Mutating a minibinder against enterobactin synthase component D

The starting design was a 93-residue helical minibinder, set against enterobactin synthase component D from Bacteroidota, possibly a single domain of it. All structures and effects here came from computational prediction, and none was confirmed by experiment.

Target sequence: MPIFFQHEIDEHTRLAVWKIVEDERFFLQYVPLHRAITHPHKRLQHLAGRYLLQYLFPDFPINLIKIADTRKPYLEDEAYHFSISHCSNYAAAIVSKAKRVGVDIEVPTVKVEKIKHKFLHEEELNWQSAIGNRRTESEAINQSTAQLLNQLTLLWSAKEAVFKWWSYGAVDFSEMIRLQPFGLQPEGMIEGAFVGEAVYPLQAHYKLFDGICLAWIAQDLHK

Starting binder: DYSEYFSFIDKEFLEELLFMLNFKFGYDETKNELKEILSSDEFFELINEMAKSPTKKKISELMEVAFEELGFDDEEYFSLSRIYENYFKKIFQ

Here is the predicted structure of the unmutated complex.
Amino acid sequence: MPIFFQHEIDEHTRLAVWKIVEDERFFLQYVPLHRAITHPHKRLQHLAGRYLLQYLFPDFPINLIKIADTRKPYLEDEAYHFSISHCSNYAAAIVSKAKRVGVDIEVPTVKVEKIKHKFLHEEELNWQSAIGNRRTESEAINQSTAQLLNQLTLLWSAKEAVFKWWSYGAVDFSEMIRLQPFGLQPEGMIEGAFVGEAVYPLQAHYKLFDGICLAWIAQDLHK
Amino acid sequence: DYSEYFSFIDKEFLEELLFMLNFKFGYDETKNELKEILSSDEFFELINEMAKSPTKKKISELMEVAFEELGFDDEEYFSLSRIYENYFKKIFQ
Repeated sequence: MPIFFQHEIDEHTRLAVWKIVEDERFFLQYVPLHRAITHPHKRLQHLAGRYLLQYLFPDFPINLIKIADTRKPYLEDEAYHFSISHCSNYAAAIVSKAKRVGVDIEVPTVKVEKIKHKFLHEEELNWQSAIGNRRTESEAINQSTAQLLNQLTLLWSAKEAVFKWWSYGAVDFSEMIRLQPFGLQPEGMIEGAFVGEAVYPLQAHYKLFDGICLAWIAQDLHK
Repeated sequence: DYSEYFSFIDKEFLEELLFMLNFKFGYDETKNELKEILSSDEFFELINEMAKSPTKKKISELMEVAFEELGFDDEEYFSLSRIYENYFKKIFQ
């Protein structure tokens, strides 16, 4: 089945992950290609992500998608808020008639360690490092290393989802997106705040599956 | 060793761009795909013109050409907008 995961978050908000097994001819029946994407795999990811919008809401007006000055794809009348992400052979989309949304899907990689200081605040680096140091008495040291990598990747994906949810640009991940410590689970929630000119409490949701990290946010701007 | 080709570009910005290309967008950091793009005569000439007279406008034009040559979709380009803003804030403040 091409649908890998689907979740009705609420009456107006839907999330799905599609495992891409079709060729692009399948998606081109439903999705226009507005500009050339020369890399075949990236073209397939793009088409699958856009296809998911209509899969989630059959009346989604794909042909009306515009690109903002921030480069965010959007609908001018805001009848739907949406966010798309893709990695590997997966596409994810979240769509809401009522709430701001953001989604990010990633393959965990050790490369995220090299740049964690660029997206984590010192407080986040401190508790993230402290968790790693406290696992010394466990047979699961190798699993704890994989858990730390998944946690770090989820922090990145959560901040990407929050960035897309914010959508106005001008975001410093380390200073403006502050996430609280959390216990890693197969799925869960990370509490935090967007710190701009005002502080906006937020909850970033996540799911780990098939070696993939999925993070999303669906909420209004509330002080 | 891309820093030799792009000495006029901030090393931290180049490293962050290369990370995003590899981590977020699936390009291989082993340089095959990125090397092919950087070896194109059109892209290389644009880099050399930028090195002669770097401006915020030319940097933006270079990144647009690079992203079109890389085949980015709008979601990938939206993610890169953060990198642009940080770089321009650092360079032109």

The binder sat mainly on its second and sixth helices. Helix 2 laid Phe19, Met20 and Phe23 across the target's Thr109, Ile115 and Trp156, while its Lys24 paired with the target's Asp104 and Glu106. Helix 6 brought Asp74 and Glu76 to the target's Arg35, Arg50 and Lys42, and Phe78 and Arg82 to the target's Phe163. Each candidate was made from, and compared with, the best design so far, called the parent.

1. Computationally, the binder carrying glutamine in place of Phe25 and phenylalanine in place of Glu85 bound comparably to the parent. Position 25, in helix 2, lost its backbone hydrogen bond to the target's Lys42, and position 85, in helix 6, traded a hydrogen bond to the target's Ala170 for packing. Neither bond looked essential, and the parent stayed.

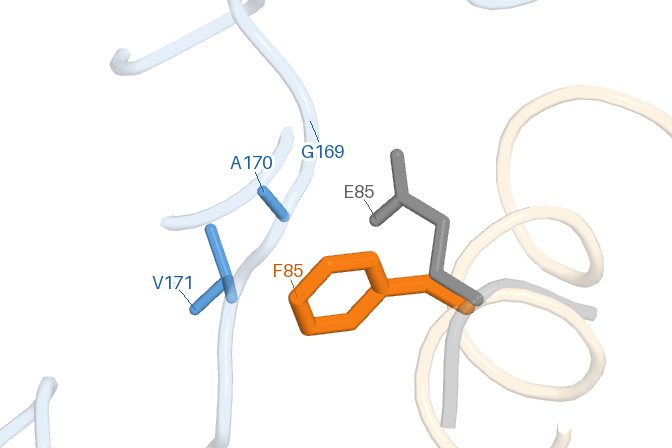
Phenylalanine (orange) in place of Glu85 (gray), with the target's Gly169, Ala170 and Val171 in blue. Throughout, dashed lines are the polar contacts of just the one model drawn; a bond that most other predictions lack is treated as absent in the text.

2. Glutamine in place of Phe25, with aspartate in place of Glu68, seemed to leave predicted affinity intact. Asp68, in helix 5, gained a salt bridge to the target's Arg35, while Gln25 only grazed the target's Lys42. Gain and loss may have cancelled, and neither mutation was kept.

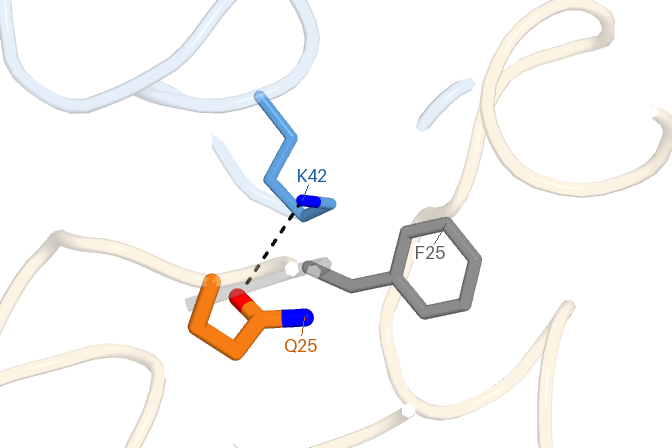
Glutamine in place of Phe25, beside the target's Lys42.

3. With lysine in place of Ser7, glutamate in place of Phe23 and glutamate in place of Ser79, predicted affinity rose. Phe23 had lain against the target's Thr109 and Trp156; Glu23 hydrogen-bonded to that threonine and formed a salt bridge with the target's Lys111. Glu79, in helix 6, paired with the target's Lys164, despite approaching its like-charged Asp104 and Glu160. Position 7 stayed off the interface, so the new charge pairs were the likeliest explanation. This became the parent.

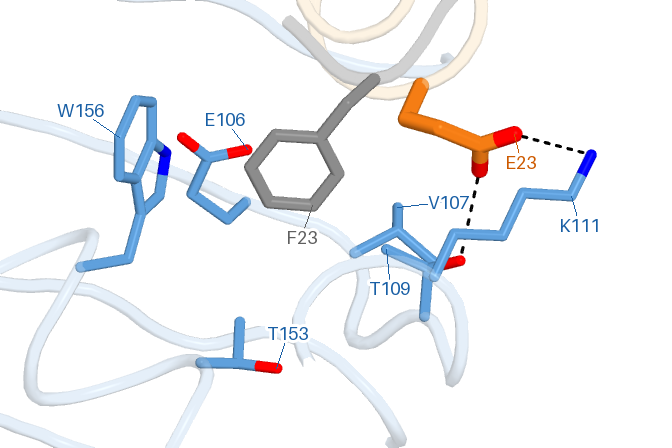
Glutamate in place of Phe23, near the target's Thr109, Lys111 and Trp156.

4. Next came glutamate in place of Lys11, asparagine in place of Lys56 and valine in place of Asn86. The predicted call was enhanced binding. Asn56, in helix 5, rested against the target's Asp69, which the lysine had not steadily reached, and the binder's Ser60 gained a hydrogen bond to that aspartate's backbone. Positions 11 and 86 made little or no contact. Better seating of helix 5 may have helped, and all three mutations were carried forward.

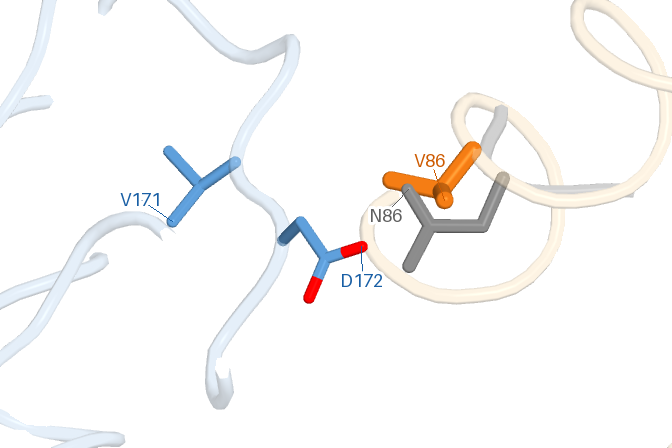
Valine in place of Asn86, near the target's Val171 and Asp172.

5. When aspartate in place of Phe19 and tryptophan in place of Phe78 were introduced, the modelled complex was far weaker, with no reliable placement. Phe19 had nestled among the target's Val112, Ile115 and Trp156, and Phe78 against its Arg71, Lys72 and Phe163. A charge on a greasy patch or an oversized ring could each have been responsible. The parent stayed.

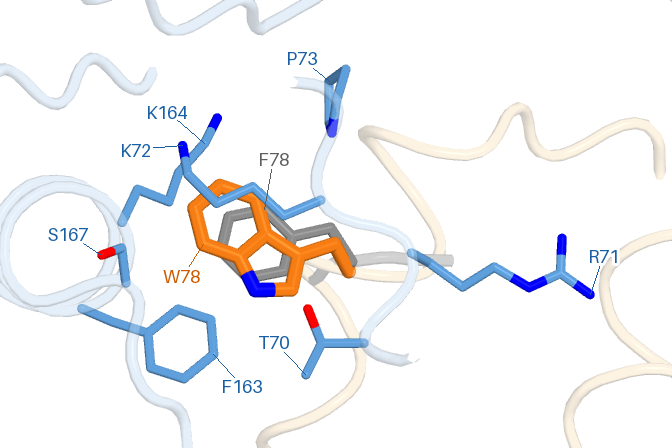
Tryptophan in place of Phe78, among the target's Arg71, Lys72, Phe163 and Lys164.

6. Binding-wise, the candidate with leucine in place of Met20, alanine in place of Ser60 and tyrosine in place of Glu85 was predicted to be impaired. Leu20 still met the target's Trp156, but Ala60 and Tyr85 lost hydrogen bonds to the backbone of the target's Asp69 and Ala170, respectively. Since position 85 had tolerated a ring before, the missing serine hydroxyl was more suspect. The candidate was dropped.

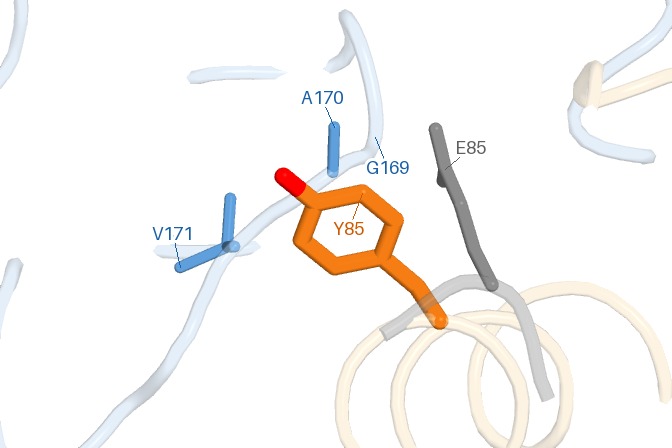
Tyrosine in place of Glu85, by the target's Gly169, Ala170 and Val171.

7. Computationally, the binder carrying leucine in place of Phe19, glutamine in place of Asp74 and lysine in place of Arg82 bound far less favorably than the parent. It found no dependable pose and was discarded. Neutral glutamine could not reproduce Asp74's salt bridges to the target's Arg35 and Arg50, and lysine lacks the flat guanidinium that may have suited the target's Phe163 and Phe173. The blame could not be divided.

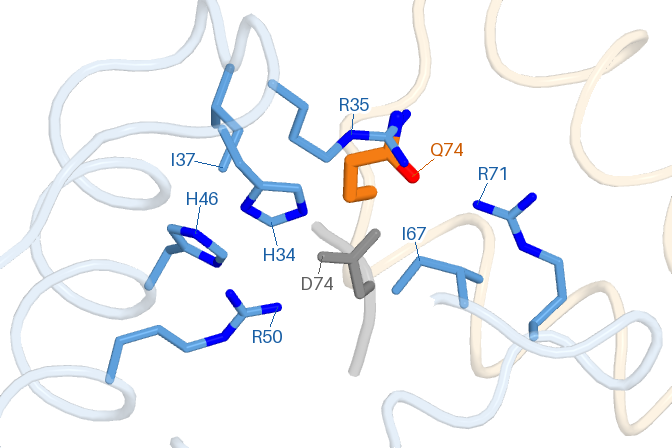
Glutamine in place of Asp74, with the variant laid onto the parent's pose near the target's Arg35, Arg50 and Ile67.

8. Leucine in place of Phe19, with alanine in place of Ser60, seemed to diminish predicted affinity sharply. Leu19 touched only the target's Lys111, leaving the hydrophobic patch, and Ala60 again lost the hydrogen bond. The drop exceeded that of candidate 6, which shared the alanine, suggesting that leucine was too small to replace the ring. The parent stayed.

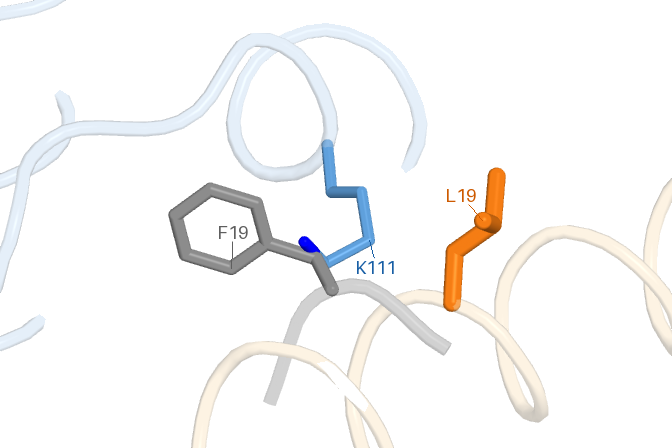
Leucine in place of Phe19 by the target's Lys111, with the old binder laid onto the new pose.

9. With arginine in place of Lys57, arginine in place of Gly71 and aspartate in place of Glu76, predicted affinity fell steeply. Asp76 kept the salt bridge to the target's Lys42 but no longer reached its His86. The binder's new Arg71 leaned on the target's Ala36 and Thr38, while position 57 remained marginal. The shorter acid or the loss of a flexible loop glycine may have hurt, and nothing was kept.

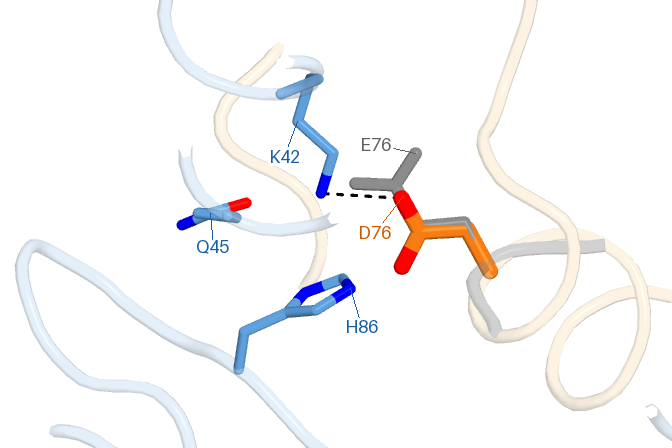
Aspartate in place of Glu76, near the target's Lys42, Gln45 and His86.

10. Then came glutamate in place of Lys24 and proline in place of Ser81. The predicted call was greatly reduced binding, without a trustworthy pose. The charge reversal would face the target's Asp104 and Glu106 with another acid. Proline would remove a hydrogen bond to the backbone of the target's Thr70 and could distort helix 6. Either might have sufficed, and both were dropped.

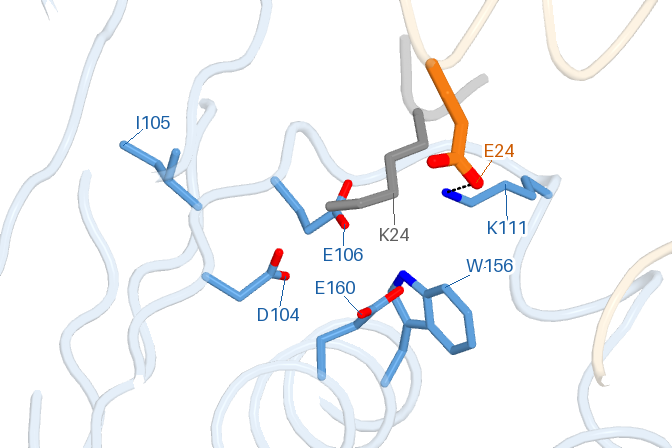
Glutamate in place of Lys24, near the target's Asp104, Glu106 and Glu160.

11. When serine in place of Asn56 and alanine in place of Glu76 were introduced, the modelled complex was much weaker. Ala76 gave up both Lys42 and His86 on the target, and Ser56 only brushed the target's Asp69. Alongside candidate 9, this hinted that position 76 needed glutamate's reach. The parent stayed.

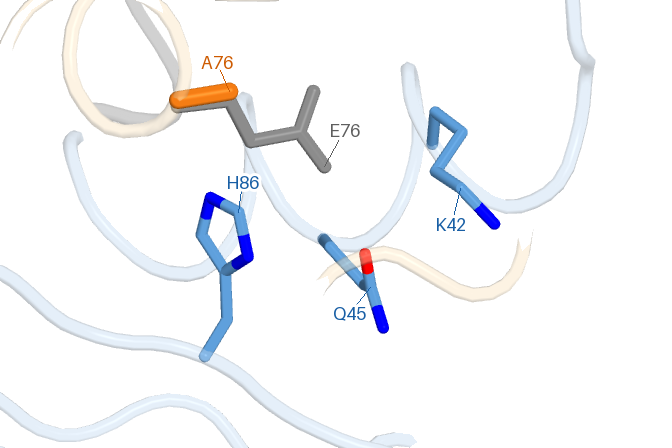
Alanine in place of Glu76, near the target's Lys42, Gln45 and His86.

12. Binding-wise, the candidate with aspartate in place of Glu12 and phenylalanine in place of Tyr84 was predicted to be improved. Their own contacts did not explain it: position 12 still only skimmed the target's Lys118, and position 84 had no steady partner. Elsewhere, the binder's Ser60 moved its hydrogen bond to the target's Arg71, which also gained a salt bridge from the binder's Asp74. This became the parent.

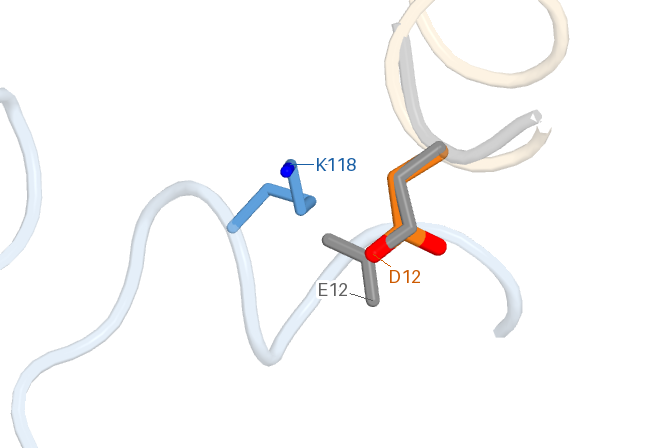
Aspartate in place of Glu12, beside the target's Lys118.

13. Computationally, the binder carrying glycine in place of Ser60, tyrosine in place of Leu70 and tyrosine in place of Glu85 bound comparably to the parent. Gly60 hydrogen-bonded to the target's Arg71 through its backbone, perhaps standing in for the hydroxyl as alanine had not. Tyr70 made no lasting contact, and Tyr85 lay against the target's Ala170. None was adopted.

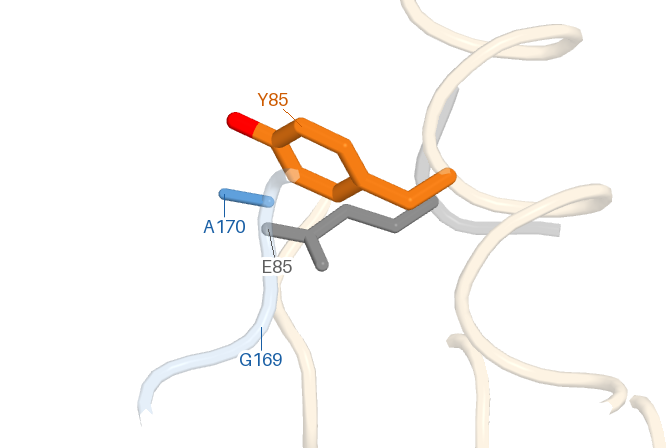
Tyrosine in place of Glu85, by the target's Gly169 and Ala170.

14. Tryptophan in place of Tyr27, with asparagine in place of Lys57, seemed to leave predicted affinity intact. Either ring at loop position 27 covered the target's His39 and Lys42, and position 57 lost only a faint touch on the target's Asp69. The extra bulk apparently bought nothing, so the parent stayed.

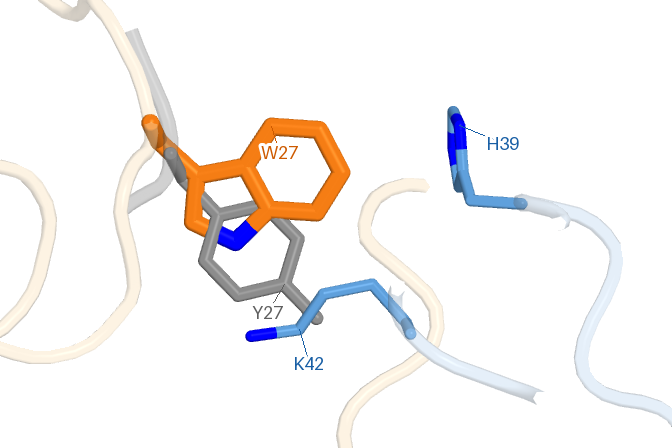
Tryptophan in place of Tyr27, against the target's His39 and Lys42.

15. With aspartate in place of Glu4, glutamate in place of Asp12 and aspartate in place of Phe19, predicted affinity fell heavily. Asp19 found a salt bridge to the target's Lys114 but abandoned the hydrophobic patch, and the binder's Glu23 lost its own salt bridge. Positions 4 and 12 had no steady contacts, making the missing ring the probable cause. The candidate was dropped.

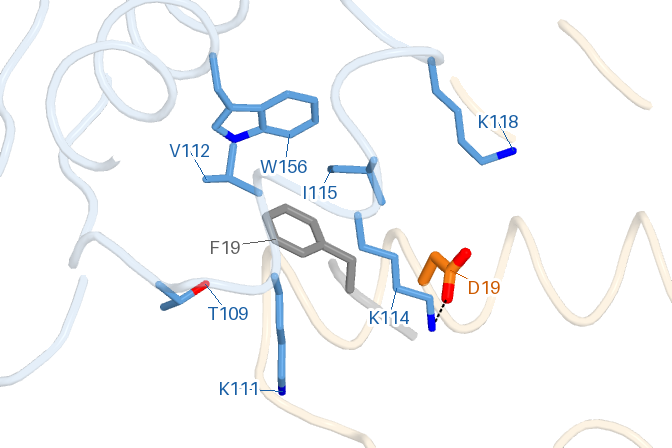
Aspartate in place of Phe19, near the target's Val112, Lys114, Ile115 and Trp156.

16. Another candidate had leucine in place of Met20 and tyrosine in place of Glu85. The predicted call was essentially no change in binding, and the parent stayed. Leu20 held the target's Trp156, and Tyr85 touched the target's Ala170 without the old hydrogen bond. This pointed further toward Ala60 as candidate 6's problem, although the parents differed.

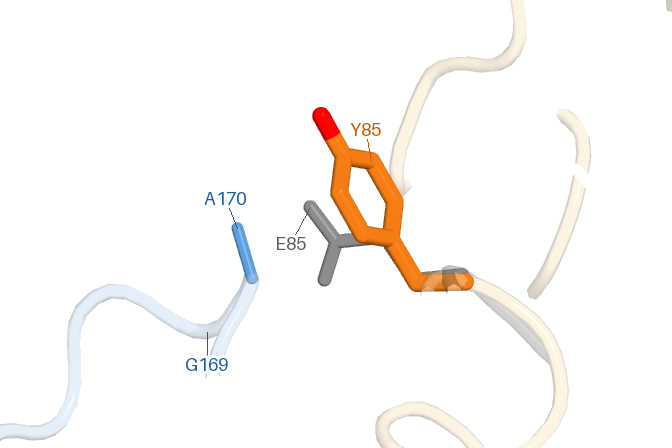
Tyrosine in place of Glu85, next to the target's Gly169 and Ala170.

17. When leucine in place of Glu64, aspartate in place of Glu76 and lysine in place of Arg82 were introduced, the modelled complex was far weaker and could not be placed with confidence. Leucine could not keep Glu64's salt bridge to the target's Arg71, and the other two mutations had already accompanied large predicted losses. None was isolated, and none was kept.

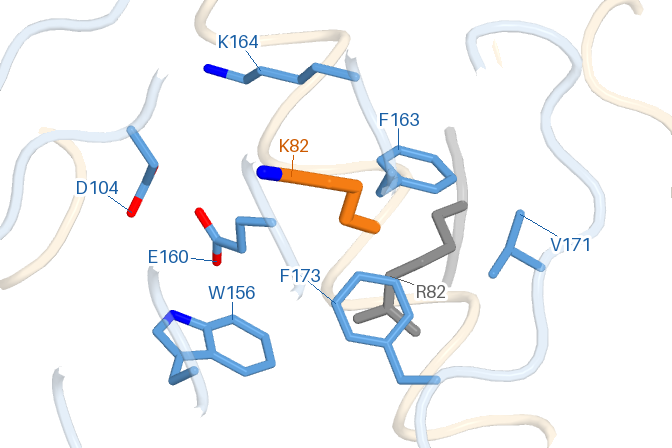
Lysine in place of Arg82, near the target's Trp156, Phe163 and Phe173.

The best design overall was candidate 12, which accumulated the mutations of candidates 3, 4 and 12. It had a confidently modelled interface and was predicted to bind far better than the start.

Final binder: DYSEYFKFIDEDFLEELLFMLNEKFGYDETKNELKEILSSDEFFELINEMAKSPTNKKISELMEVAFEELGFDDEEYFELSRIFEVYFKKIFQ

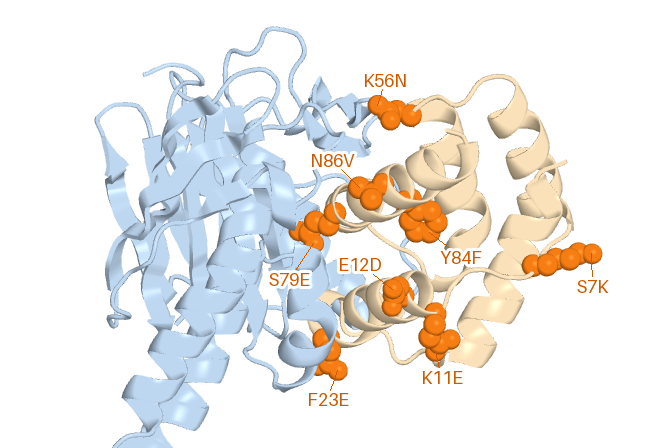
The final complex, with the target pale blue, the binder pale orange and side chains that differ from the start as orange spheres.

Although mutations always came in groups, the predictions favored a consistent pattern. Hydrophobic anchoring came from the binder's Phe19, on the target's Val112, Ile115 and Trp156, and from its Phe78 and Arg82 at the target's Phe163. Acids at binder positions 23, 74, 76 and 79 matched the target's Lys111, Arg35 and Arg50, Lys42, and Lys164, respectively, while the binder's Lys24 matched the target's Asp104 and Glu106. In helix 5, a hydrogen bond from position 60 appeared useful, and positions 20, 25, 27 and 85 elsewhere tolerated the replacements tried. The predictions argued most consistently against replacing Phe19 with leucine or aspartate and against shortening Glu76. They also disfavored designs with alanine at 60, glutamate at 24, glutamine at 74, tryptophan at 78, proline at 81 or lysine at 82.